# Minibinder designs against an Enterococcus WHG domain-containing protein

The target was a WHG domain-containing protein from Enterococcus.

Target sequence: LNYTNGEFKNMDDLRQALFEQIYDHLQYEVFTVEHTGNTIIDLAFNYIHFARREKKLYRSLYLEEYGGGKEMQNFSYTYFVNTVKRDPAYVNLSEEQIESLYNGTWIIATGIAALMSSSIIHPTDEQIEKMIQDSIDAILKFKEPIEID

Starting binder: DDDDDDDDKREKTFKMIKEILEFVMDAMPALKKMRERAEADGDEEEVAEVEKAIFKEFKKMLIDLRKQ

The two are predicted to dock like this:
């Protein structure tokens, strides 16, 4: 028997559609809230506050092998790039600089989120903002990205 | 009034997402192990039946989530 009915080619195709729908709901409910007006700081706040508020859901979506990790990463990258390009503070950055900002701030935010989701650390909003801002500042001081052969 | 309804809808959506993730995290590793065993033993008929059941459930979950 053909179990796919033609709308989805296989299990992976259906799984991706499922996580895309999950992300769309999270985007609406979580990731679009304004805090400071700085696009990158606000994205990091929303991500970290979600991990604090919904610890198990966060770990399942972002940290577990069979959760939505790769799909959620791809969706978050697309949103980050489109949003940062529209922010006057970042409008003149090259695509390489924007990618470096994503990679660096995402790693820092994920470290904070993961540790908060396990109740290991409890930073204040001021401490979070400083850590993310320091990351932004450090990344923007490098005029050339590190090349990986 | 409307604010109360929005909070209830958000909680329902998050509950649905949690249930979906629990199912995905149980079903996909189990299916992977079944596929590996079937390659060794040649018992592909059982894998196909389980894949069909999982596919049906994922589709139902997607339809329900889209309605939210």
């Amino acid at each position: 028997l053909n179990y796919t009915n033609g709308e989805f080619k296989n299990m992976d195709d259906l799984r991706q559609a499922l996580f895309e729908q999950i992300y769309d709901h999270l985007q609406y409910e979580v990731f679009t809230v304004e805090h400071t007006g700085n696009t990158i700081i606000d994205l990091a706040f929303n991500y970290i506050h979600f991990a604090r508020r919904e610890k198990k859901l966060y770990r399942s979506l972002y940290l577990e092998e069979y959760g939505g990790g790769k799909e959620m990463q791809n969706f978050s990258y697309t949103y980050f790039v489109n949003t940062v390009k529209r922010d006057p503070a970042y409008v003149n950055l090259s695509e390489e600089q924007i990618e470096s900002l994503y990679n660096g701030t995402w790693i820092i935010a994920t470290g904070i989120a993961a540790l908060m989701s396990s109740s290991i650390i409890h930073p204040t909003d001021e401490q979070i903002e400083k850590m993310i801002q320091d990351s932004i500042d450090a990344i923007l001081k490098f005029k050339e990205p590190i090349e990986i052969d | 009034d409307d604010d109360d309804d929005d909070d209830d809808k958000r909680e329902k959506t998050f509950k649905m997402i949690k249930e979906i993730l629990e199912f995905v995290m149980d079903a996909m590793p189990a299916l992977k192990k079944m596929r590996e065993r079937a390659e060794a033993d040649g018992d592909e008929e059982e894998v196909a039946e389980v894949e069909k059941a999982i596919f049906k459930e994922f589709k139902k979950m997607l339809i329900d989530l889209r309605k939210q």

Every structure and binding outcome here comes from prediction rather than from measurement.

## 1. K18Q/E22P/L62Y

In the starting binder, the initial reference, Lys18 formed a salt bridge with target Glu54, Glu22 grazed target Lys56, and Leu62 lay against target Phe8, Ala17, Leu18 and Gln21. The mutant was expected to be a much weaker binder. It could not be placed reliably on the target. Proline may have disrupted helix 1, though the lost charge or bulkier tyrosine could also have mattered.

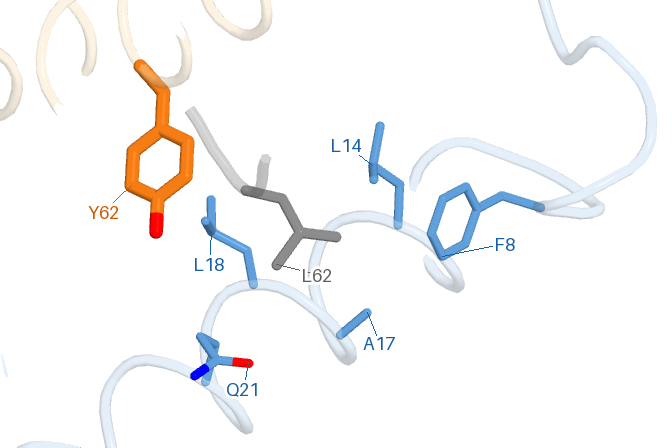
L62Y overlaid on the reference pose near target Phe8, Ala17 and Leu18, with the old side chain gray, the new one orange and target residues blue. Each close-up shows one of several predicted models, with close polar atoms joined by dashes; the description keeps to bonds found in a majority of the models.

## 2. I17M/K52Q/R66M

The binder's Ile17 touched target Ile22, Lys52 touched target Tyr3, and Arg66 paired with target Glu7. A much weaker binder was predicted. With no dependable bound structure, the cause could not be traced to any one mutation.

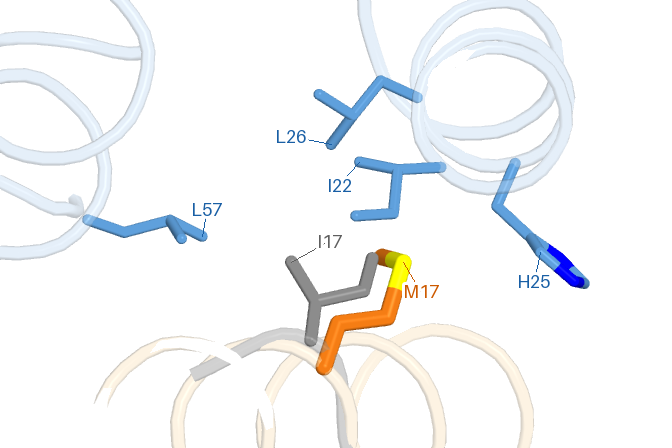
I17M overlaid on the reference pose beside target Ile22, His25 and Leu57.

## 3. L65I/R66G

Beside the binder's Arg66, Leu65 rested on target Gln21, Ile22 and His25, with a backbone hydrogen bond to the histidine. This pair was expected to make a far weaker binder, and its placement was uncertain. Beta-branched isoleucine and flexible glycine both suit helices less well than the residues they replaced, so the end of helix 2 may have loosened.

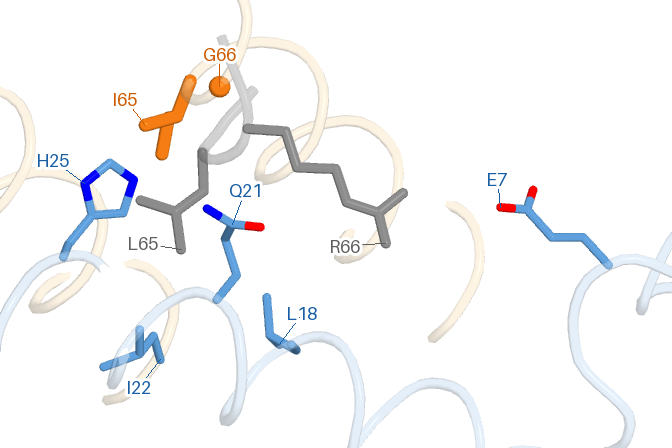
L65I/R66G overlaid on the reference pose near target Glu7, Gln21 and His25.

## 4. F14E/I20T/I63L

On the binder, Phe14 touched target Leu26, Glu29 and Glu54, Ile20 met target Leu18, and Ile63 had no consistent partner. The mutant was expected to be a stronger binder and became the reference.

Thr20 kept its contact, Leu63 still had none, and Glu14 sat near the like-charged target Glu54, which hardly explained the gain. A shift in packing may have helped: binder Ile17 reached target His25 and binder Met25 reached target Tyr66 and Gly67, although other contacts disappeared.

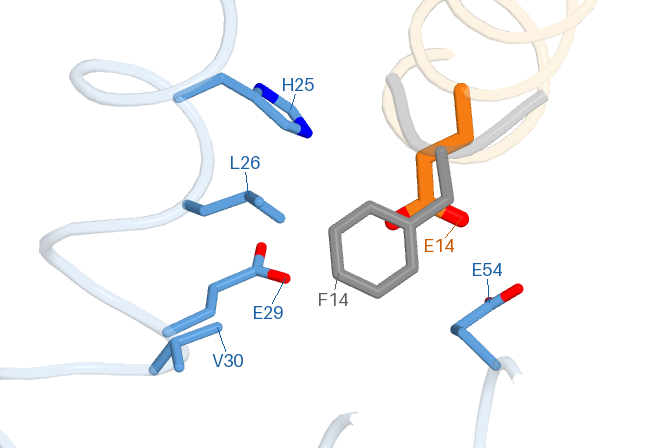
F14E among target His25, Leu26, Glu29 and Glu54.

## 5. F58G/R66M

The reference's Phe58 covered target Leu14, Arg15 and Leu18, while its Arg66 still bridged to target Glu7. Prediction pointed to a stronger binder, and this mutant took over as the reference.

Gly58 only brushed target Leu14, and Met66 leaned on target Gln21. Farther away, binder Glu14 gained a salt bridge with target Arg53, which binder Arg10 also approached despite their like charges. Removing the ring may have let the helices settle differently. R66M had also appeared in mutant 2, so its effect probably depended on context.

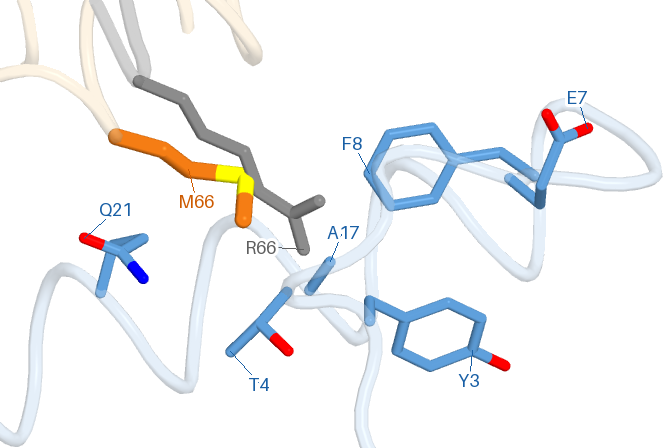
R66M near target Glu7, Ala17 and Gln21.

## 6. F55Y/L62H

Binder Phe55 lay along the target's Phe8–Asn10 loop and against Met11 and Leu14. Binder Leu62 met target Phe8, Leu14, Ala17 and Leu18. The result was expected to be a weaker binder.

His62 hydrogen-bonded to target Gln21 and the Ala17 backbone, but binder positions 55, 59, 62 and 63 all lost target Phe8. The new polar bonds apparently did not repay that hydrophobic packing.

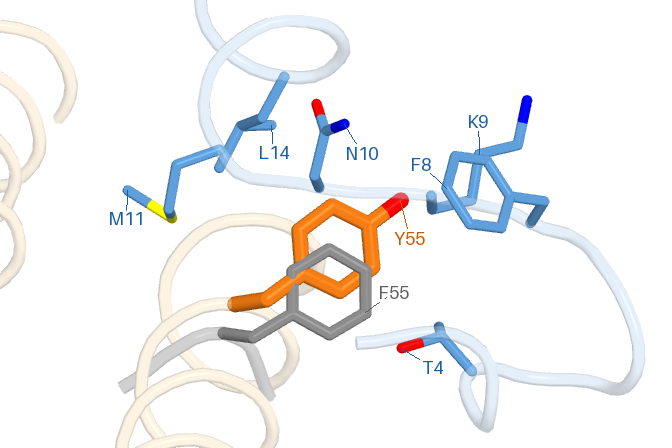
F55Y beside target Phe8, Lys9, Asn10, Met11 and Leu14.

## 7. E14D/M25K

The reference's Glu14 hydrogen-bonded to target His25 and paired with target Arg53, and its Met25 touched target Arg15 and Tyr66. Together these mutations gave a much weaker predicted binder.

Asp14 kept the hydrogen bond but lost the salt bridge, probably for lack of reach. Lys25 traded its packing for polar bonds to target Ser60 and Glu64, which may have been worth little in competition with water.

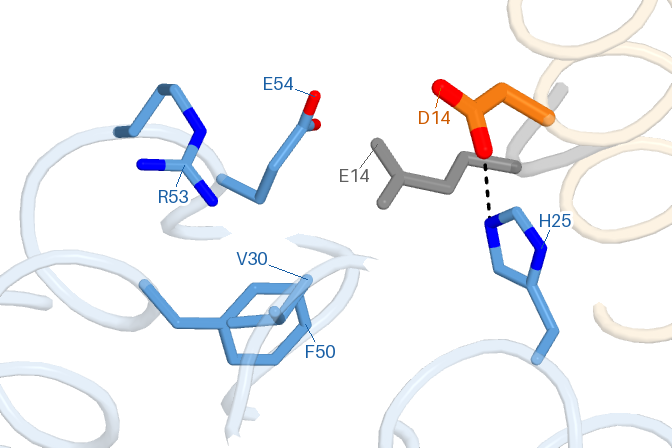
E14D near target His25, Arg53 and Glu54.

## 8. R10S/L62F/L63Y

Binder Arg10 lay against target Arg53, while binder Leu62 and Leu63 shared target Phe8. The mutant was expected to be a far weaker binder.

Phe62 extended to target Tyr3 and Gln21, and Tyr63 hydrogen-bonded to the target's Gly6 backbone. On helix 1, however, Ser10 had no steady partner and Glu14 lost its bonds to target His25 and Arg53. Either the larger rings or the shortened side chain may have unseated that end of the interface.

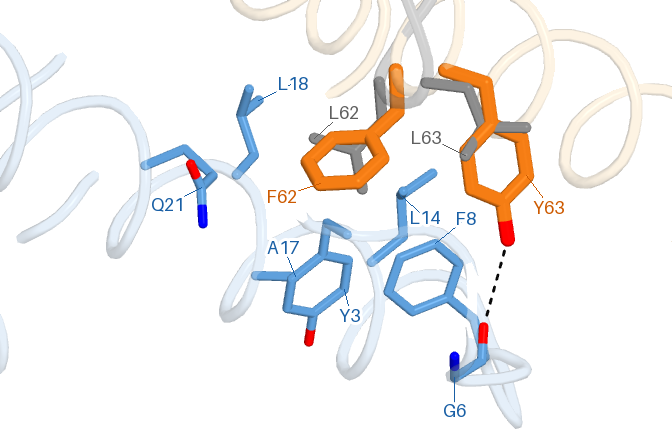
L62F/L63Y near target Gly6, Phe8, Leu14 and Leu18.

## 9. L31V/F55Y

The binder's Leu31 only skimmed target Met11, whereas its Phe55 sat firmly against that residue and the preceding loop. A much weaker binder was expected, and no reliable pose emerged. F55Y recurred from mutant 6, hinting that its hydroxyl was unwelcome, although valine could also have destabilized the helix.

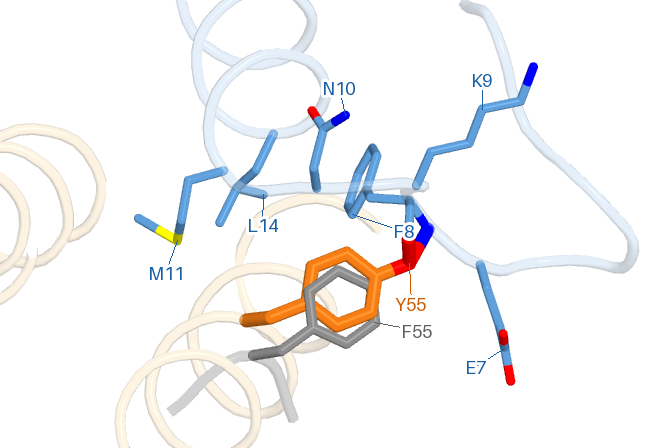
F55Y with target Phe8, Asn10, Met11 and Leu14.

## 10. E14Q/L21R/L63F

Binder Leu21 nestled among target Leu18, Phe19 and Leu61, binder Glu14 engaged target His25 and Arg53, and binder Leu63 touched target Phe8. This combination was predicted to be a far weaker binder. Its bound position was unresolved. Placing arginine's charge in a hydrophobic patch was a plausible cause, alongside the loss of the glutamate's salt bridge.

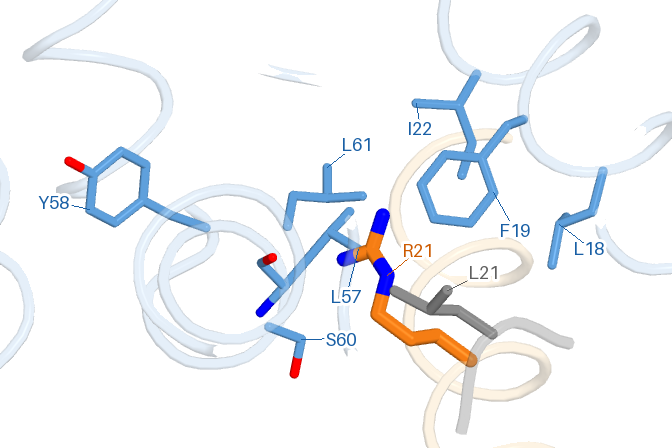
L21R overlaid on the reference pose among target Leu18, Phe19 and Leu61.

## 11. R10F/M28I

In the reference, Arg10 contacted target Arg53 and Met28 stretched across target Met11, Asp12 and Arg15. The expectation was a much weaker binder.

Phe10 made only glancing contacts with target Glu29, Val30 and Arg53, and Ile28 no longer reached target Asp12. Binder Glu22 also lost its salt bridge to target Lys56. Long, flexible side chains may have fitted both sites better.

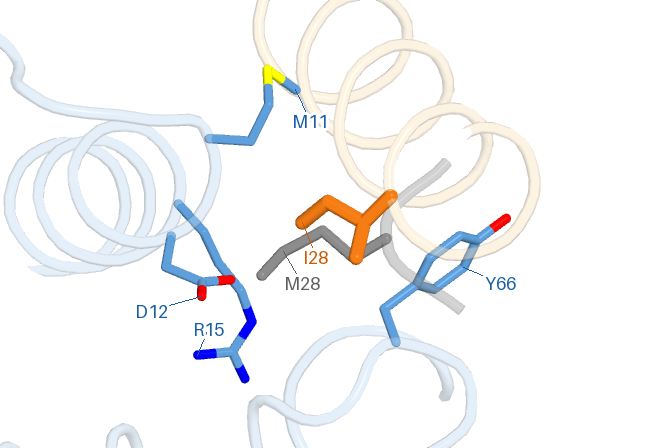
M28I beside target Met11, Asp12 and Arg15.

## 12. M25W/L63V

The binder's Met25 touched target Arg15 and Tyr66, and its Leu63 rested on target Phe8. The mutant was expected to be a weaker binder.

Trp25 kept target Tyr66 but left Arg15 for Glu64 and Gly67, while Val63 merely grazed target Gly6 and Phe8. The ring may have been too broad for its site and the valine too short.

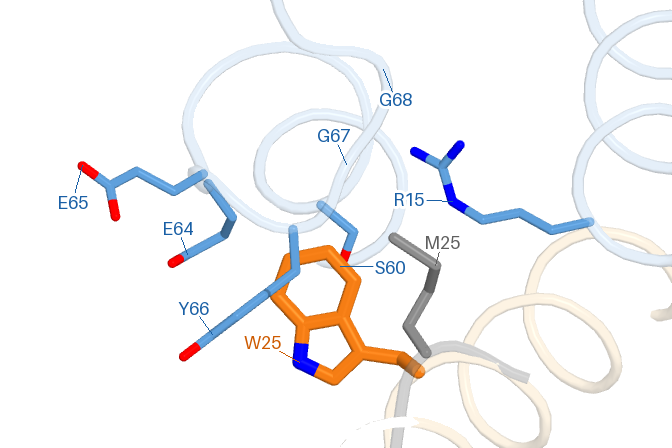
M25W near target Arg15, Glu64, Tyr66 and Gly67.

## 13. T13S/E14H/V24Y

Binder Thr13 and Glu14 both met target His25, with the glutamate also bridging to target Arg53. Binder Val24 touched target Met11 and Arg15. Modelling indicated a much weaker binder.

Ser13 nearly lost target His25, His14 hydrogen-bonded to target Glu29 instead, and Tyr24 lay on target Arg15, Leu18 and Phe19. Binder Leu21 left target Leu18, and binder Arg10 left target Arg53, suggesting that helix 1 had been displaced.

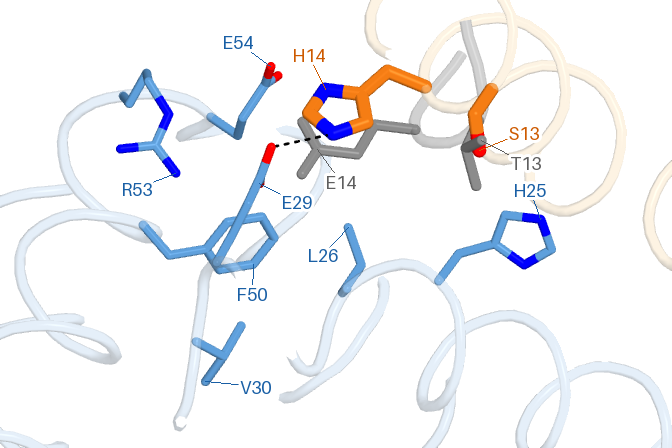
E14H/T13S near target His25, Glu29 and Arg53.

## 14. I17M/M28E

The reference's Ile17 sat against target Ile22, His25 and Leu57, and its Met28 against target Met11, Asp12 and Arg15. These mutations were expected to yield a weaker binder.

Met17 retained its partners, whereas Glu28 lost all of its own and only brushed target Tyr66. That made M28E the likelier cause, perhaps through repulsion from target Asp12, though I17M had also featured in mutant 2.

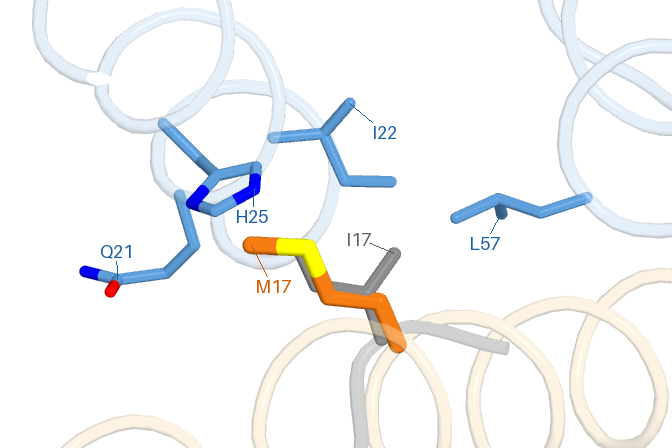
I17M beside target Ile22, His25 and Leu57.

## 15. T20E/K59L

Binder Thr20 touched target Leu18, and binder Lys59 lay against target Phe8. A far weaker binder was predicted, without a trustworthy pose. A carboxylate beside the target's leucine may have been costly, but the two mutations could not be separated.

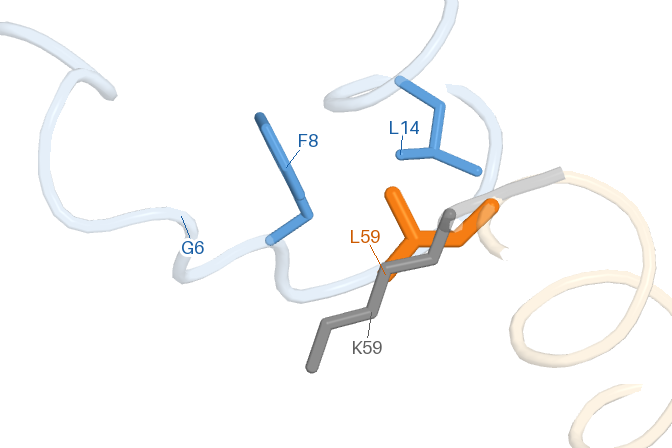
K59L overlaid on the reference pose near target Gly6, Phe8 and Leu14.

## 16. E14Q/P29F/K59V

The binder's Glu14 bonded to target His25 and Arg53, Pro29 had no consistent contact, and Lys59 touched target Phe8. The mutant was expected to be a much weaker binder.

Val59 kept target Phe8 and Phe29 found no partner. Gln14 rested on target His25 and Glu54 without either polar bond, and binder Arg10 left target Arg53. As with aspartate and histidine at position 14, losing the salt bridge seemed a likely contributor.

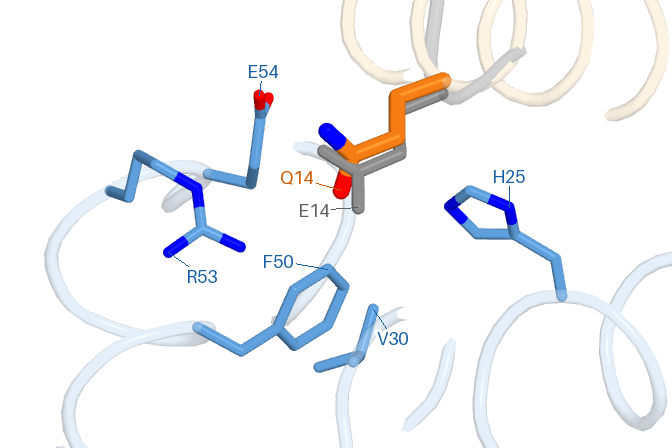
E14Q near target His25, Arg53 and Glu54.

## What this target wants from a binder

The best design was mutant 5, carrying F14E/I20T/F58G/I63L/R66M. It was expected to be a much stronger binder than the starting design, and its interface was predicted with confidence.

Final binder: DDDDDDDDKREKTEKMIKETLEFVMDAMPALKKMRERAEADGDEEEVAEVEKAIFKEGKKMLLDLMKQ

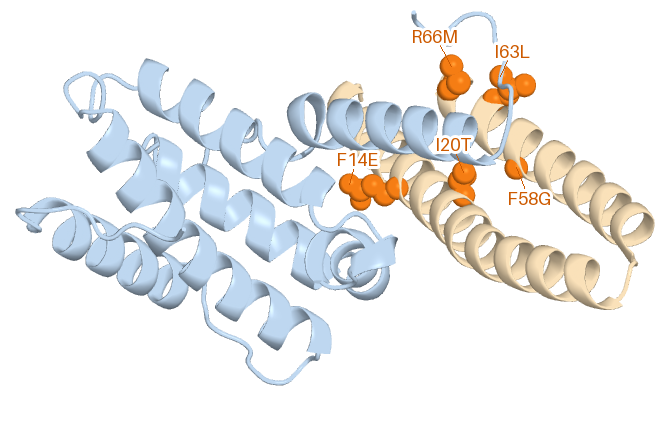
The final complex, with the target pale blue, the binder pale orange and side chains that differ from the start as orange spheres.

No mutation was tested alone, so these preferences remained inferences. On binder helix 1, the predictions favored nonpolar Ile17 and Leu21 against target Leu18, Phe19, Ile22, Leu57 and Leu61. They also favored compact Thr20 and Val24, and flexible methionines at 25 and 28 around target Arg15. Binder Glu14 appeared to have the length and charge to engage both target His25 and Arg53, supported by binder Arg10 and Thr13.

On binder helix 2, the predictions favored Phe55, Lys59, Leu62 and Leu63 gathered around target Phe8. Glycine at 58 and methionine at 66 did well as a pair.

The predictions disfavored mutants with new charges at binder positions 20, 21, 25 or 28, aromatic rings at 24, 25, 62 or 63, tyrosine at 55, or proline at 22. New hydrogen bonds did not rescue mutants that gave up packing on target Phe8 or the salt bridge to target Arg53.